Scientist: The target is the transposase-like Mu C-terminal domain-containing protein from Paenibacillus.

Target sequence: MKYIELAKVTEKGILLKSNYYSCPEAISRKWFEIARKRGEWKIVTVYDPNDLTCIHIYDDQDWLICNMIYFNEISSVKLRRYFNSIQKLKEQRNVVRKLNEHA

Starting minibinder: SSEKEREKKEAKANQKILKQLNKPSKIYKLIKKSEDDPKLYKKYKKQYKKVIKKLQKLFIKLREFQDISLDELQEVFKNQFPFYGEDEDFSFN

Here is the predicted structure of the unmutated complex.
Amino acid sequence: MKYIELAKVTEKGILLKSNYYSCPEAISRKWFEIARKRGEWKIVTVYDPNDLTCIHIYDDQDWLICNMIYFNEISSVKLRRYFNSIQKLKEQRNVVRKLNEHA
Amino acid sequence: SSEKEREKKEAKANQKILKQLNKPSKIYKLIKKSEDDPKLYKKYKKQYKKVIKKLQKLFIKLREFQDISLDELQEVFKNQFPFYGEDEDFSFN
Repeated sequence: MKYIELAKVTEKGILLKSNYYSCPEAISRKWFEIARKRGEWKIVTVYDPNDLTCIHIYDDQDWLICNMIYFNEISSVKLRRYFNSIQKLKEQRNVVRKLNEHA
Repeated sequence: SSEKEREKKEAKANQKILKQLNKPSKIYKLIKKSEDDPKLYKKYKKQYKKVIKKLQKLFIKLREFQDISLDELQEVFKNQFPFYGEDEDFSFN
């Protein structure tokens, strides 16, 4: 079952519960730099409590898929580059997924 | 028990919001497609505002289960839903 919550955009990522999330759109729009310089803000999110590996956020009249950030030996910079590459491939195939059409 | 009853009420509140939550983006697309037809544009814009008002009431109910201030909801709606507060001084009650 899906739940709704306000997540917080922070300099470290989009915070929901104890996990941080990111997506290429948030990086390209410099959300985390803006949060650091001007303060954090809340956004509407939809998530599945049984699968916290990704969340959906509402922005610019559409839904974005954000993936969990794993703060381990592989740096977040390297992980961001990886997500950007995947998102470019999805855009080339016009696979910008709408937020679950059967919500 | 009272904890189980609260969980049921929260699940119902979530379900009501989820049912409405995809409508703003769908109606917004209709608004964008109707920019050359003033009557149709006005009709879809009115529908959009009605859905946002319904969502507003549902999010106020969600506050019974989540620690969300009215100021936070006001800012979220102002930032995430175009036309929110456009024609009226509109605030969360």

Colleague: All structures and binding outcomes here are computed predictions, and none comes from an assay.

Scientist: What do the binder mutations N22E and I68L do?

Colleague: The candidate ranks level with the start, which remains the current lead. In helix 1, Asn22 hydrogen-bonds to target Trp63, while glutamate finds no stable partner, so that bond seems dispensable. At loop position 68, leucine rests against target Leu6 just as the similarly hydrophobic isoleucine does.

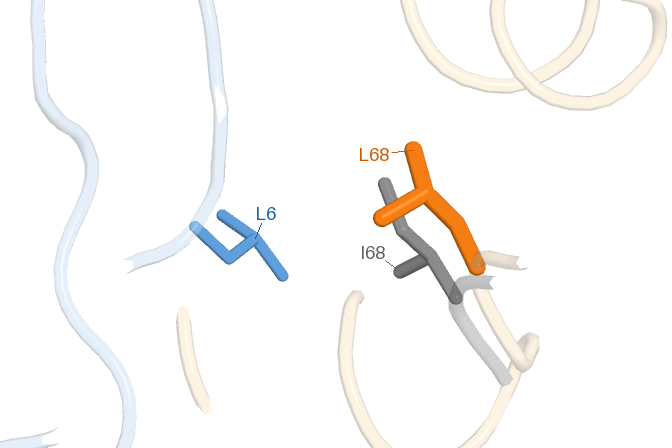
Close-up of I68L beside target Leu6, with the old side chain gray, the new one orange and target residues blue. Only one of the repeated predictions is pictured each time, with dashes for its possible hydrogen bonds; the text counts only contacts that most of the models share.

Scientist: And Q15S with Q66E?

Colleague: The modelled interface deteriorates sharply. Neither residue at helix 1 position 15 holds a steady contact. In the loop, Gln66 hydrogen-bonds to the backbone of target Ile4; glutamate loses that bond and brings negative charge near target Glu5. Repulsion is a plausible cause, though binder Tyr48 also loses its bond to target Gln61.

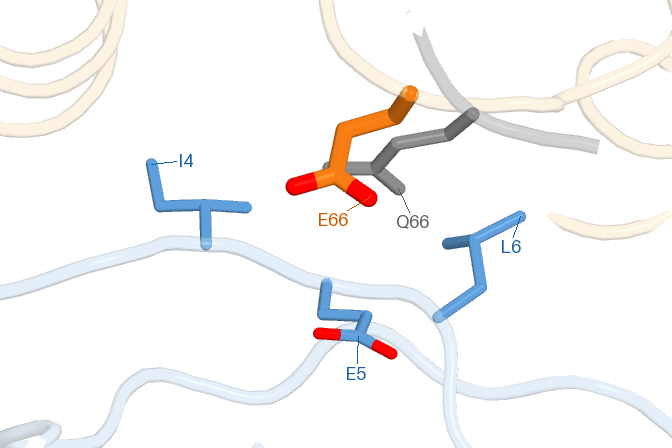
Q66E with target Ile4, Glu5 and Leu6.

Scientist: How about Y48P and F81M?

Colleague: That candidate is far inferior by the score. Methionine keeps loop residue Phe81's contact with target Tyr58. Proline, however, cannot make Tyr48's hydrogen bond to target Gln61 and may distort helix 2. Binder Gln80 loses its backbone bond to Gln61 too.

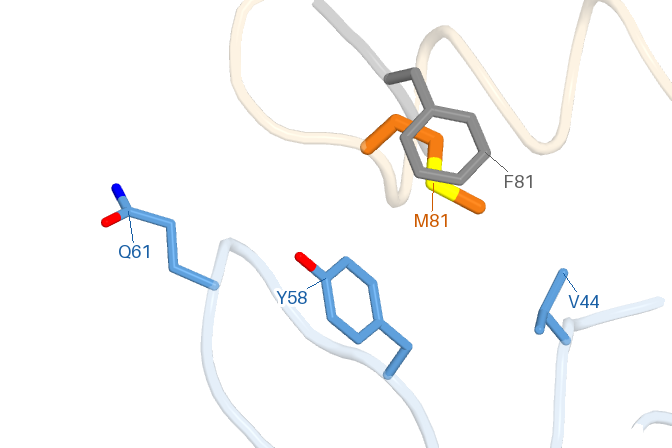
F81M with target Val44, Tyr58 and Gln61.

Scientist: Next, L62M with Q80L?

Colleague: Predicted affinity decreases greatly. In helix 2, Leu62 only grazes target Ile4, and methionine reaches target Leu6. In helix 3, Gln80 hydrogen-bonds to the backbones of target Val44 and Tyr58. Leucine still touches both, but its side chain cannot form those bonds, which may be the main cost.

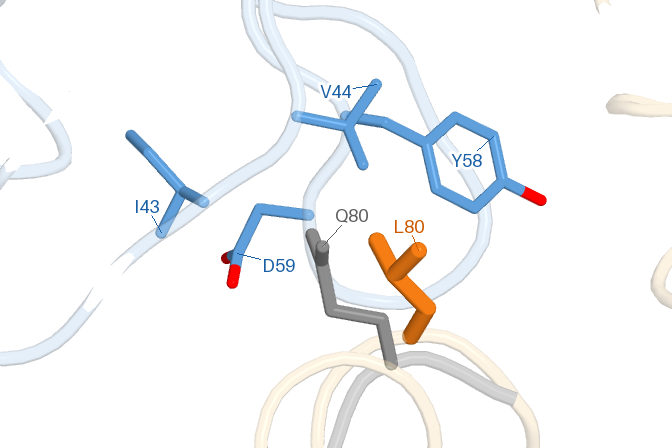
Q80L with target Ile43, Val44, Tyr58 and Asp59.

Scientist: What about A11L and N22L, both in helix 1?

Colleague: They are predicted to be harmless, with no gain, so the lead stays. Ala11 touches target Met1, whereas the larger leucine leans on target Tyr3. Leu22 merely brushes target Trp63, again suggesting that the hydrogen bond there is optional.

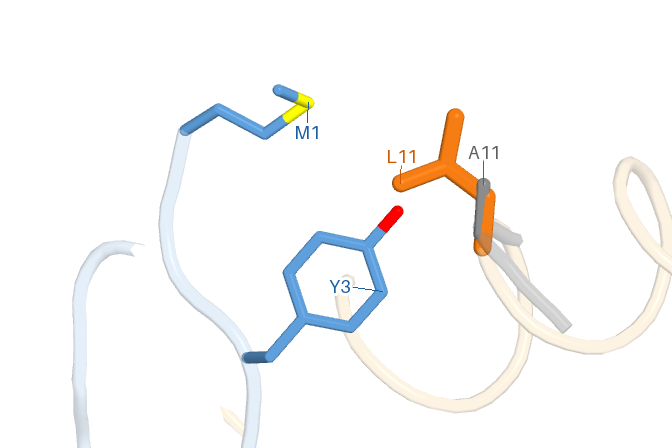
A11L with target Met1 and Tyr3.

Scientist: And L18M with N22Y, along the same helix?

Colleague: The ranking is essentially unchanged. Methionine preserves Leu18's hydrophobic contacts with target Ile4 and Val46 but lets go of Lys2. Tyr22 trades the hydrogen bond for packing against target Trp63. Neither is carried forward.

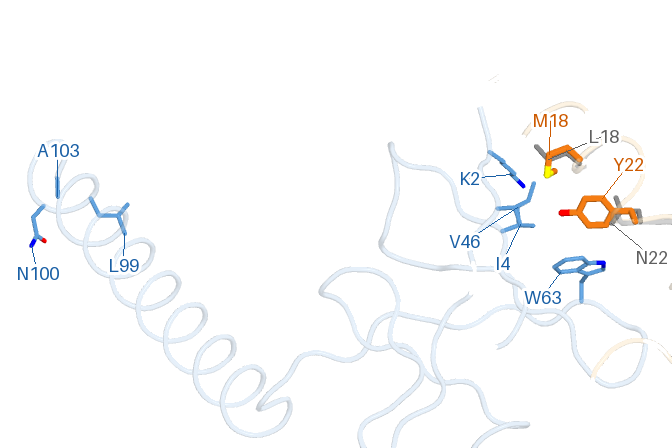
L18M and N22Y with target residues including Lys2, Ile4, Val46 and Trp63.

Scientist: What happens with Y28P and Q80G?

Colleague: The candidate ranks much worse. Pro28 still touches target Gln61, as the tyrosine does, but could disrupt helix 1. Glycine replaces Gln80's whole network with a backbone bond to target Asp60. Both residues are poor helix formers, so either could contribute.

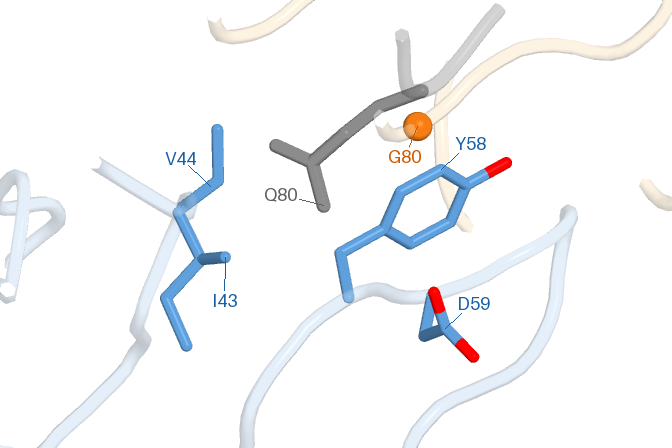
Q80G with target Ile43, Val44, Tyr58 and Asp59.

Scientist: How do L62R and L73Y fare?

Colleague: They are predicted to be very harmful. Both leucines make only glancing contact. Arg62 now bonds to the backbone of target Ile4, and Tyr73 in helix 3 presses against target Leu6. But binder Asn14 loses its own bond to Ile4 and its contact with target Tyr3, so the larger side chains may displace existing interactions.

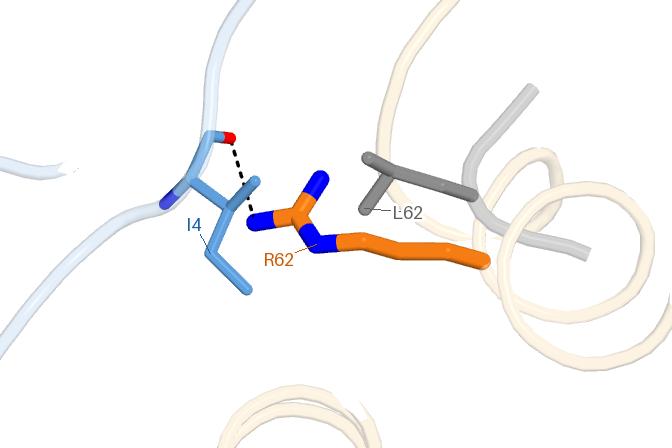
L62R with target Ile4.

Scientist: And N14S with Y28W?

Colleague: Predicted affinity increases, and this becomes the current lead. In helix 1, serine keeps Asn14's contact with target Tyr3 and its bond to the Ile4 backbone, and also nestles against Ile4. Trp28 lies against target Gln61, like the tyrosine. Binder Glu7 and Gln15 gain bonds to target Tyr3 and the Lys2 backbone, respectively. The smaller serine may seat the helix better, but the two mutations share the credit.

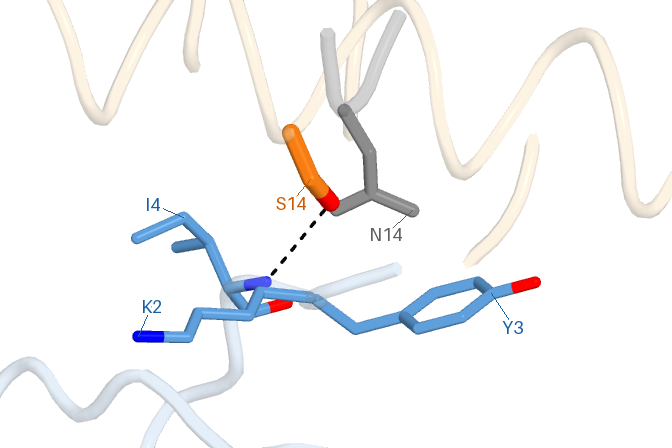
N14S with target Lys2, Tyr3 and Ile4.

Scientist: From that lead, what do E10R and F81N do?

Colleague: The result is far inferior by the score. In helix 1, arginine retains Glu10's contact with target Tyr3 and adds a salt bridge to Glu5 and a hydrogen bond to Tyr47, though it approaches the target's positive Lys17. The small, polar Asn81 loses contact with target Tyr58. This pair alone cannot show which is responsible.

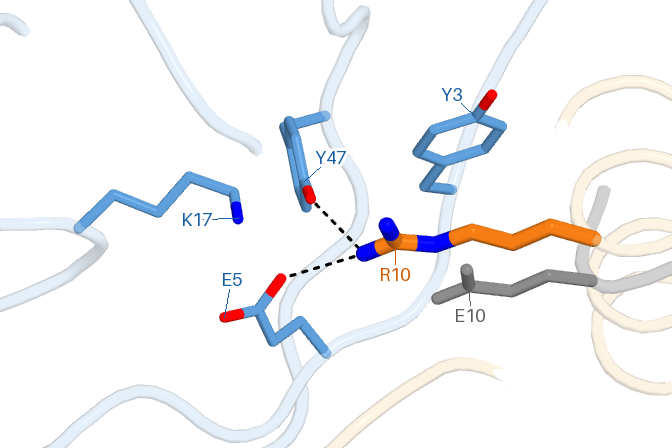
E10R with target Tyr3, Glu5, Lys17 and Tyr47.

Scientist: What about Q80R with F81I?

Colleague: The modelled interface deteriorates greatly. Arg80 forms a salt bridge with target Asp59 but abandons glutamine's bonds to the target backbone, and Ile81 has no lasting contact. Binder Trp28 and Tyr48 also come away from target Gln61. The new charge pair apparently cannot make up for all that.

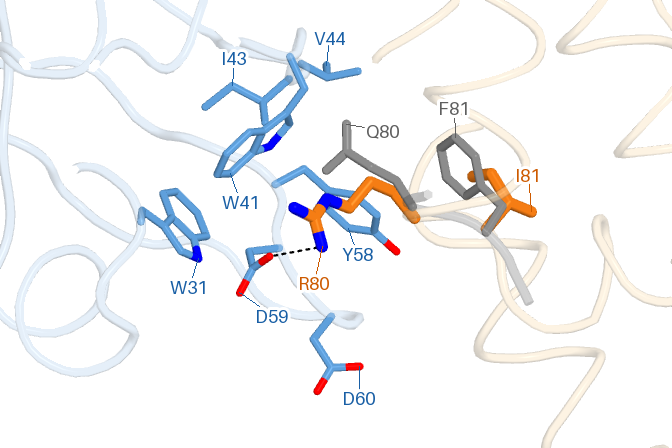
Q80R and F81I with target residues including Ile43, Val44, Tyr58 and Asp59.

Scientist: Then E7D and L73F?

Colleague: That ranks far worse. Asp7, early in helix 1, lacks Glu7's backbone bond to target Tyr3. Phe73 sits more fully against target Leu6, while binder Ser14 loses its hold on target Ile4. This resembles the Tyr73 candidate, so a ring here may shift helix 1 indirectly.

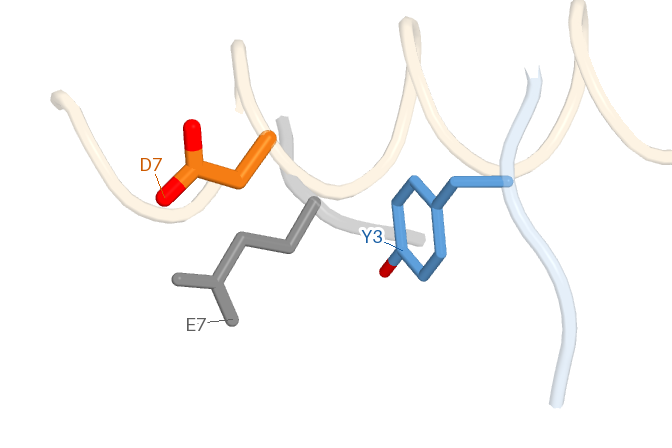
E7D with target Tyr3.

Scientist: And S14A with L18Y?

Colleague: Predicted affinity decreases, though less drastically. Alanine still touches target Ile4 but has no hydroxyl to bond with its backbone. Leu18 in this lead contacts target Val46 and Trp63; tyrosine keeps Val46 and exchanges Trp63 for Lys2. Either loss could matter.

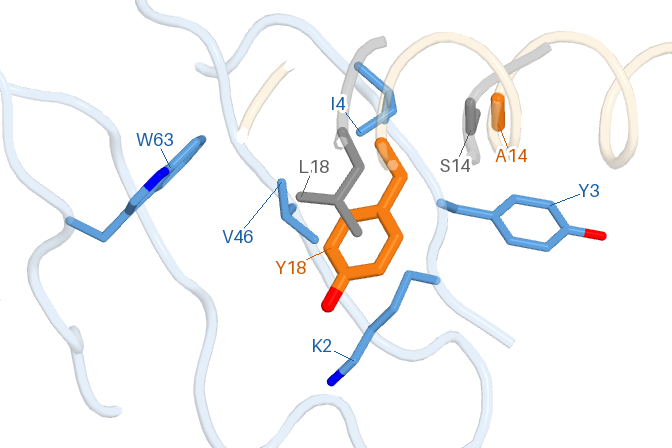
S14A and L18Y with target Lys2, Tyr3, Ile4, Val46 and Trp63.

Scientist: How about L18D and L62D?

Colleague: The candidate ranks much worse, and its placement on the target is too uncertain to read contacts from. The leucines cover target Val46, Trp63 and Ile4, and burying negative charges against that hydrophobic surface is probably costly.

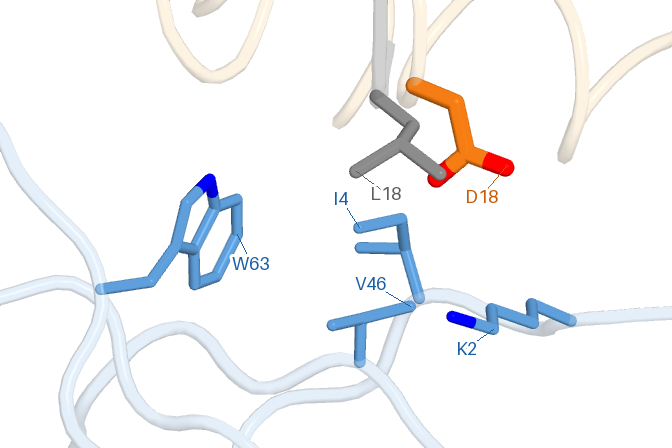
L18D laid onto the current lead's pose, with target Lys2, Ile4, Val46 and Trp63.

Scientist: What does E10R do alongside P24M?

Colleague: This pair is superior by the score and becomes the current lead. Arg10 again pairs with target Glu5 and bonds to Tyr47, which points to F81N as the earlier problem. Met24, like the proline, only skims target Tyr58 and Gln61, but neighbouring binder Ser25 now hydrogen-bonds to both. Removing proline may relax helix 1, although neither mutation is tested alone.

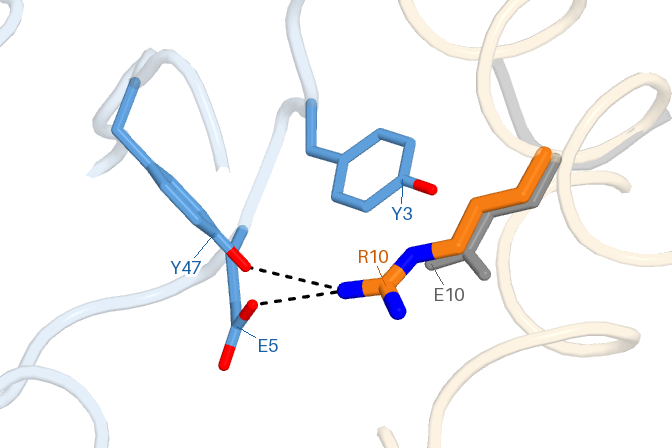
E10R with target Tyr3, Glu5 and Tyr47.

Scientist: From there, L21W and L62F?

Colleague: They are predicted to be strongly harmful. Leu21 in helix 1 lies against target Tyr58 and Trp63, and tryptophan adds Val44. Phe62 keeps leucine's contact with target Ile4. However, binder Ser25 and Tyr48 lose their bonds to target Gln61, and binder Arg10 its bond to target Tyr47, suggesting that added bulk disturbs the fit.

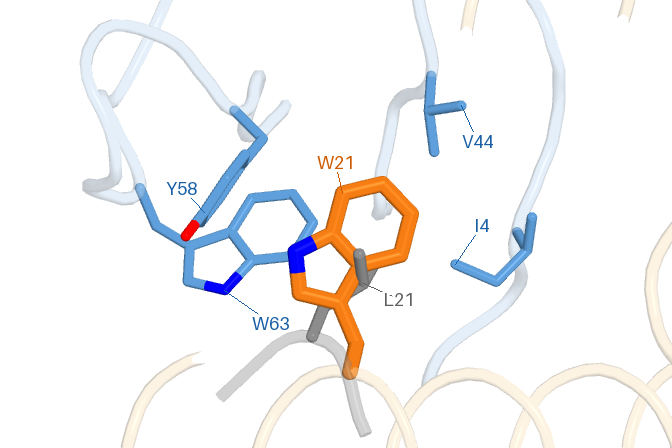
L21W with target Ile4, Val44, Tyr58 and Trp63.

Scientist: And A11P with I17K?

Colleague: Predicted affinity holds steady, so the lead stands. Proline keeps Ala11's contacts with target Met1 and Tyr3. Further along helix 1, lysine touches target Ile4 as Ile17 does, presumably through its long hydrocarbon stem.

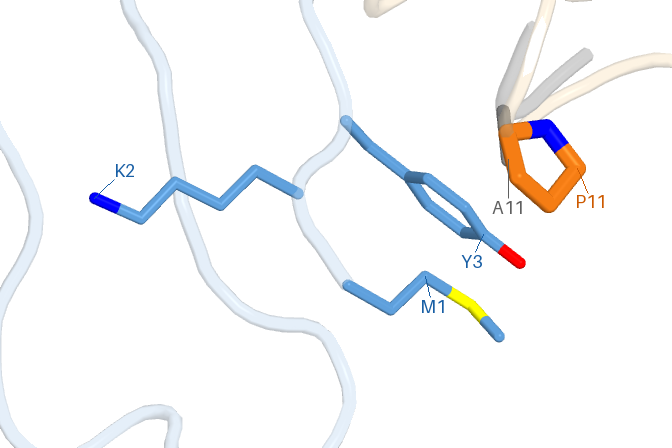
A11P with target Met1, Lys2 and Tyr3.

Scientist: What about A11S and F81V?

Colleague: They rank about the same and are not kept. Ser11 stays against target Tyr3 and swaps the Met1 contact for a bond to the Lys2 backbone. Val81 leaves target Tyr58 and just brushes Gln61. Losing the Tyr58 contact is therefore tolerable here, and the contacts don't fully explain the F81N result.

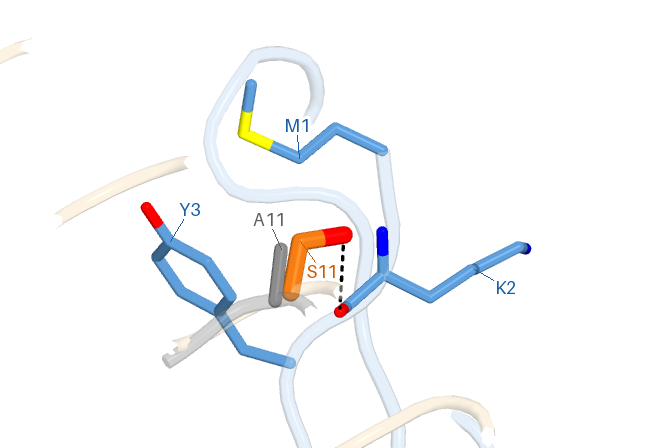
A11S with target Met1, Lys2 and Tyr3.

Scientist: And M24N with L62F?

Colleague: The pair is predicted to be harmless, and the lead is unchanged. Asn24 stays at the fringe of target Tyr58, so methionine itself seems unnecessary. Phe62 again takes leucine's place against target Ile4, which makes L21W the likelier cause of the earlier drop.

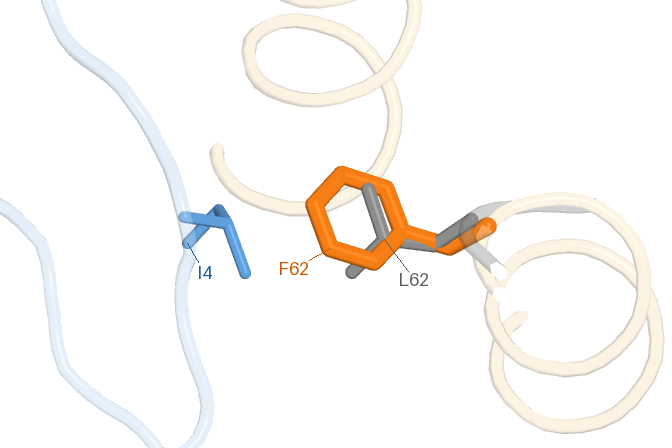
L62F with target Ile4, the old binder laid onto the new pose.

Scientist: Which design is best overall?

Colleague: The one carrying E10R, N14S, P24M and Y28W. It ranks far better than the start, with a confidently predicted interface.

Its sequence: SSEKEREKKRAKASQKILKQLNKMSKIWKLIKKSEDDPKLYKKYKKQYKKVIKKLQKLFIKLREFQDISLDELQEVFKNQFPFYGEDEDFSFN

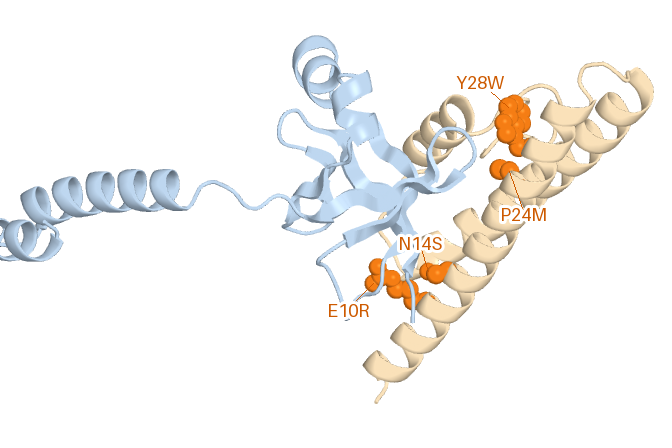
The whole final complex, with the target pale blue, the binder pale orange and side chains that differ from the start as orange spheres.

Scientist: So what does this target want from a binder?

Colleague: The predictions favor hydrogen bonds to its strand backbones: a small polar Ser14 and a neutral Gln66 at target Ile4, and Gln80 at target Val44 and Tyr58. They favor positive Arg10 near target Glu5, aromatic Trp28 and Tyr48 at target Gln61, and a residue other than proline at binder position 24. Medium-sized hydrophobic side chains at 18 and 21 cover target Val46, Tyr58 and Trp63, while leucine or phenylalanine at 62 meets Ile4. Binder positions 11 and 22 appear permissive.

They disfavor replacing Gln80, acids at 18 or 66, charge at 62, bulky rings at 21 or 73, proline at 28 or 48, and asparagine at 81. Since all mutations come in pairs, these individual preferences remain inferences.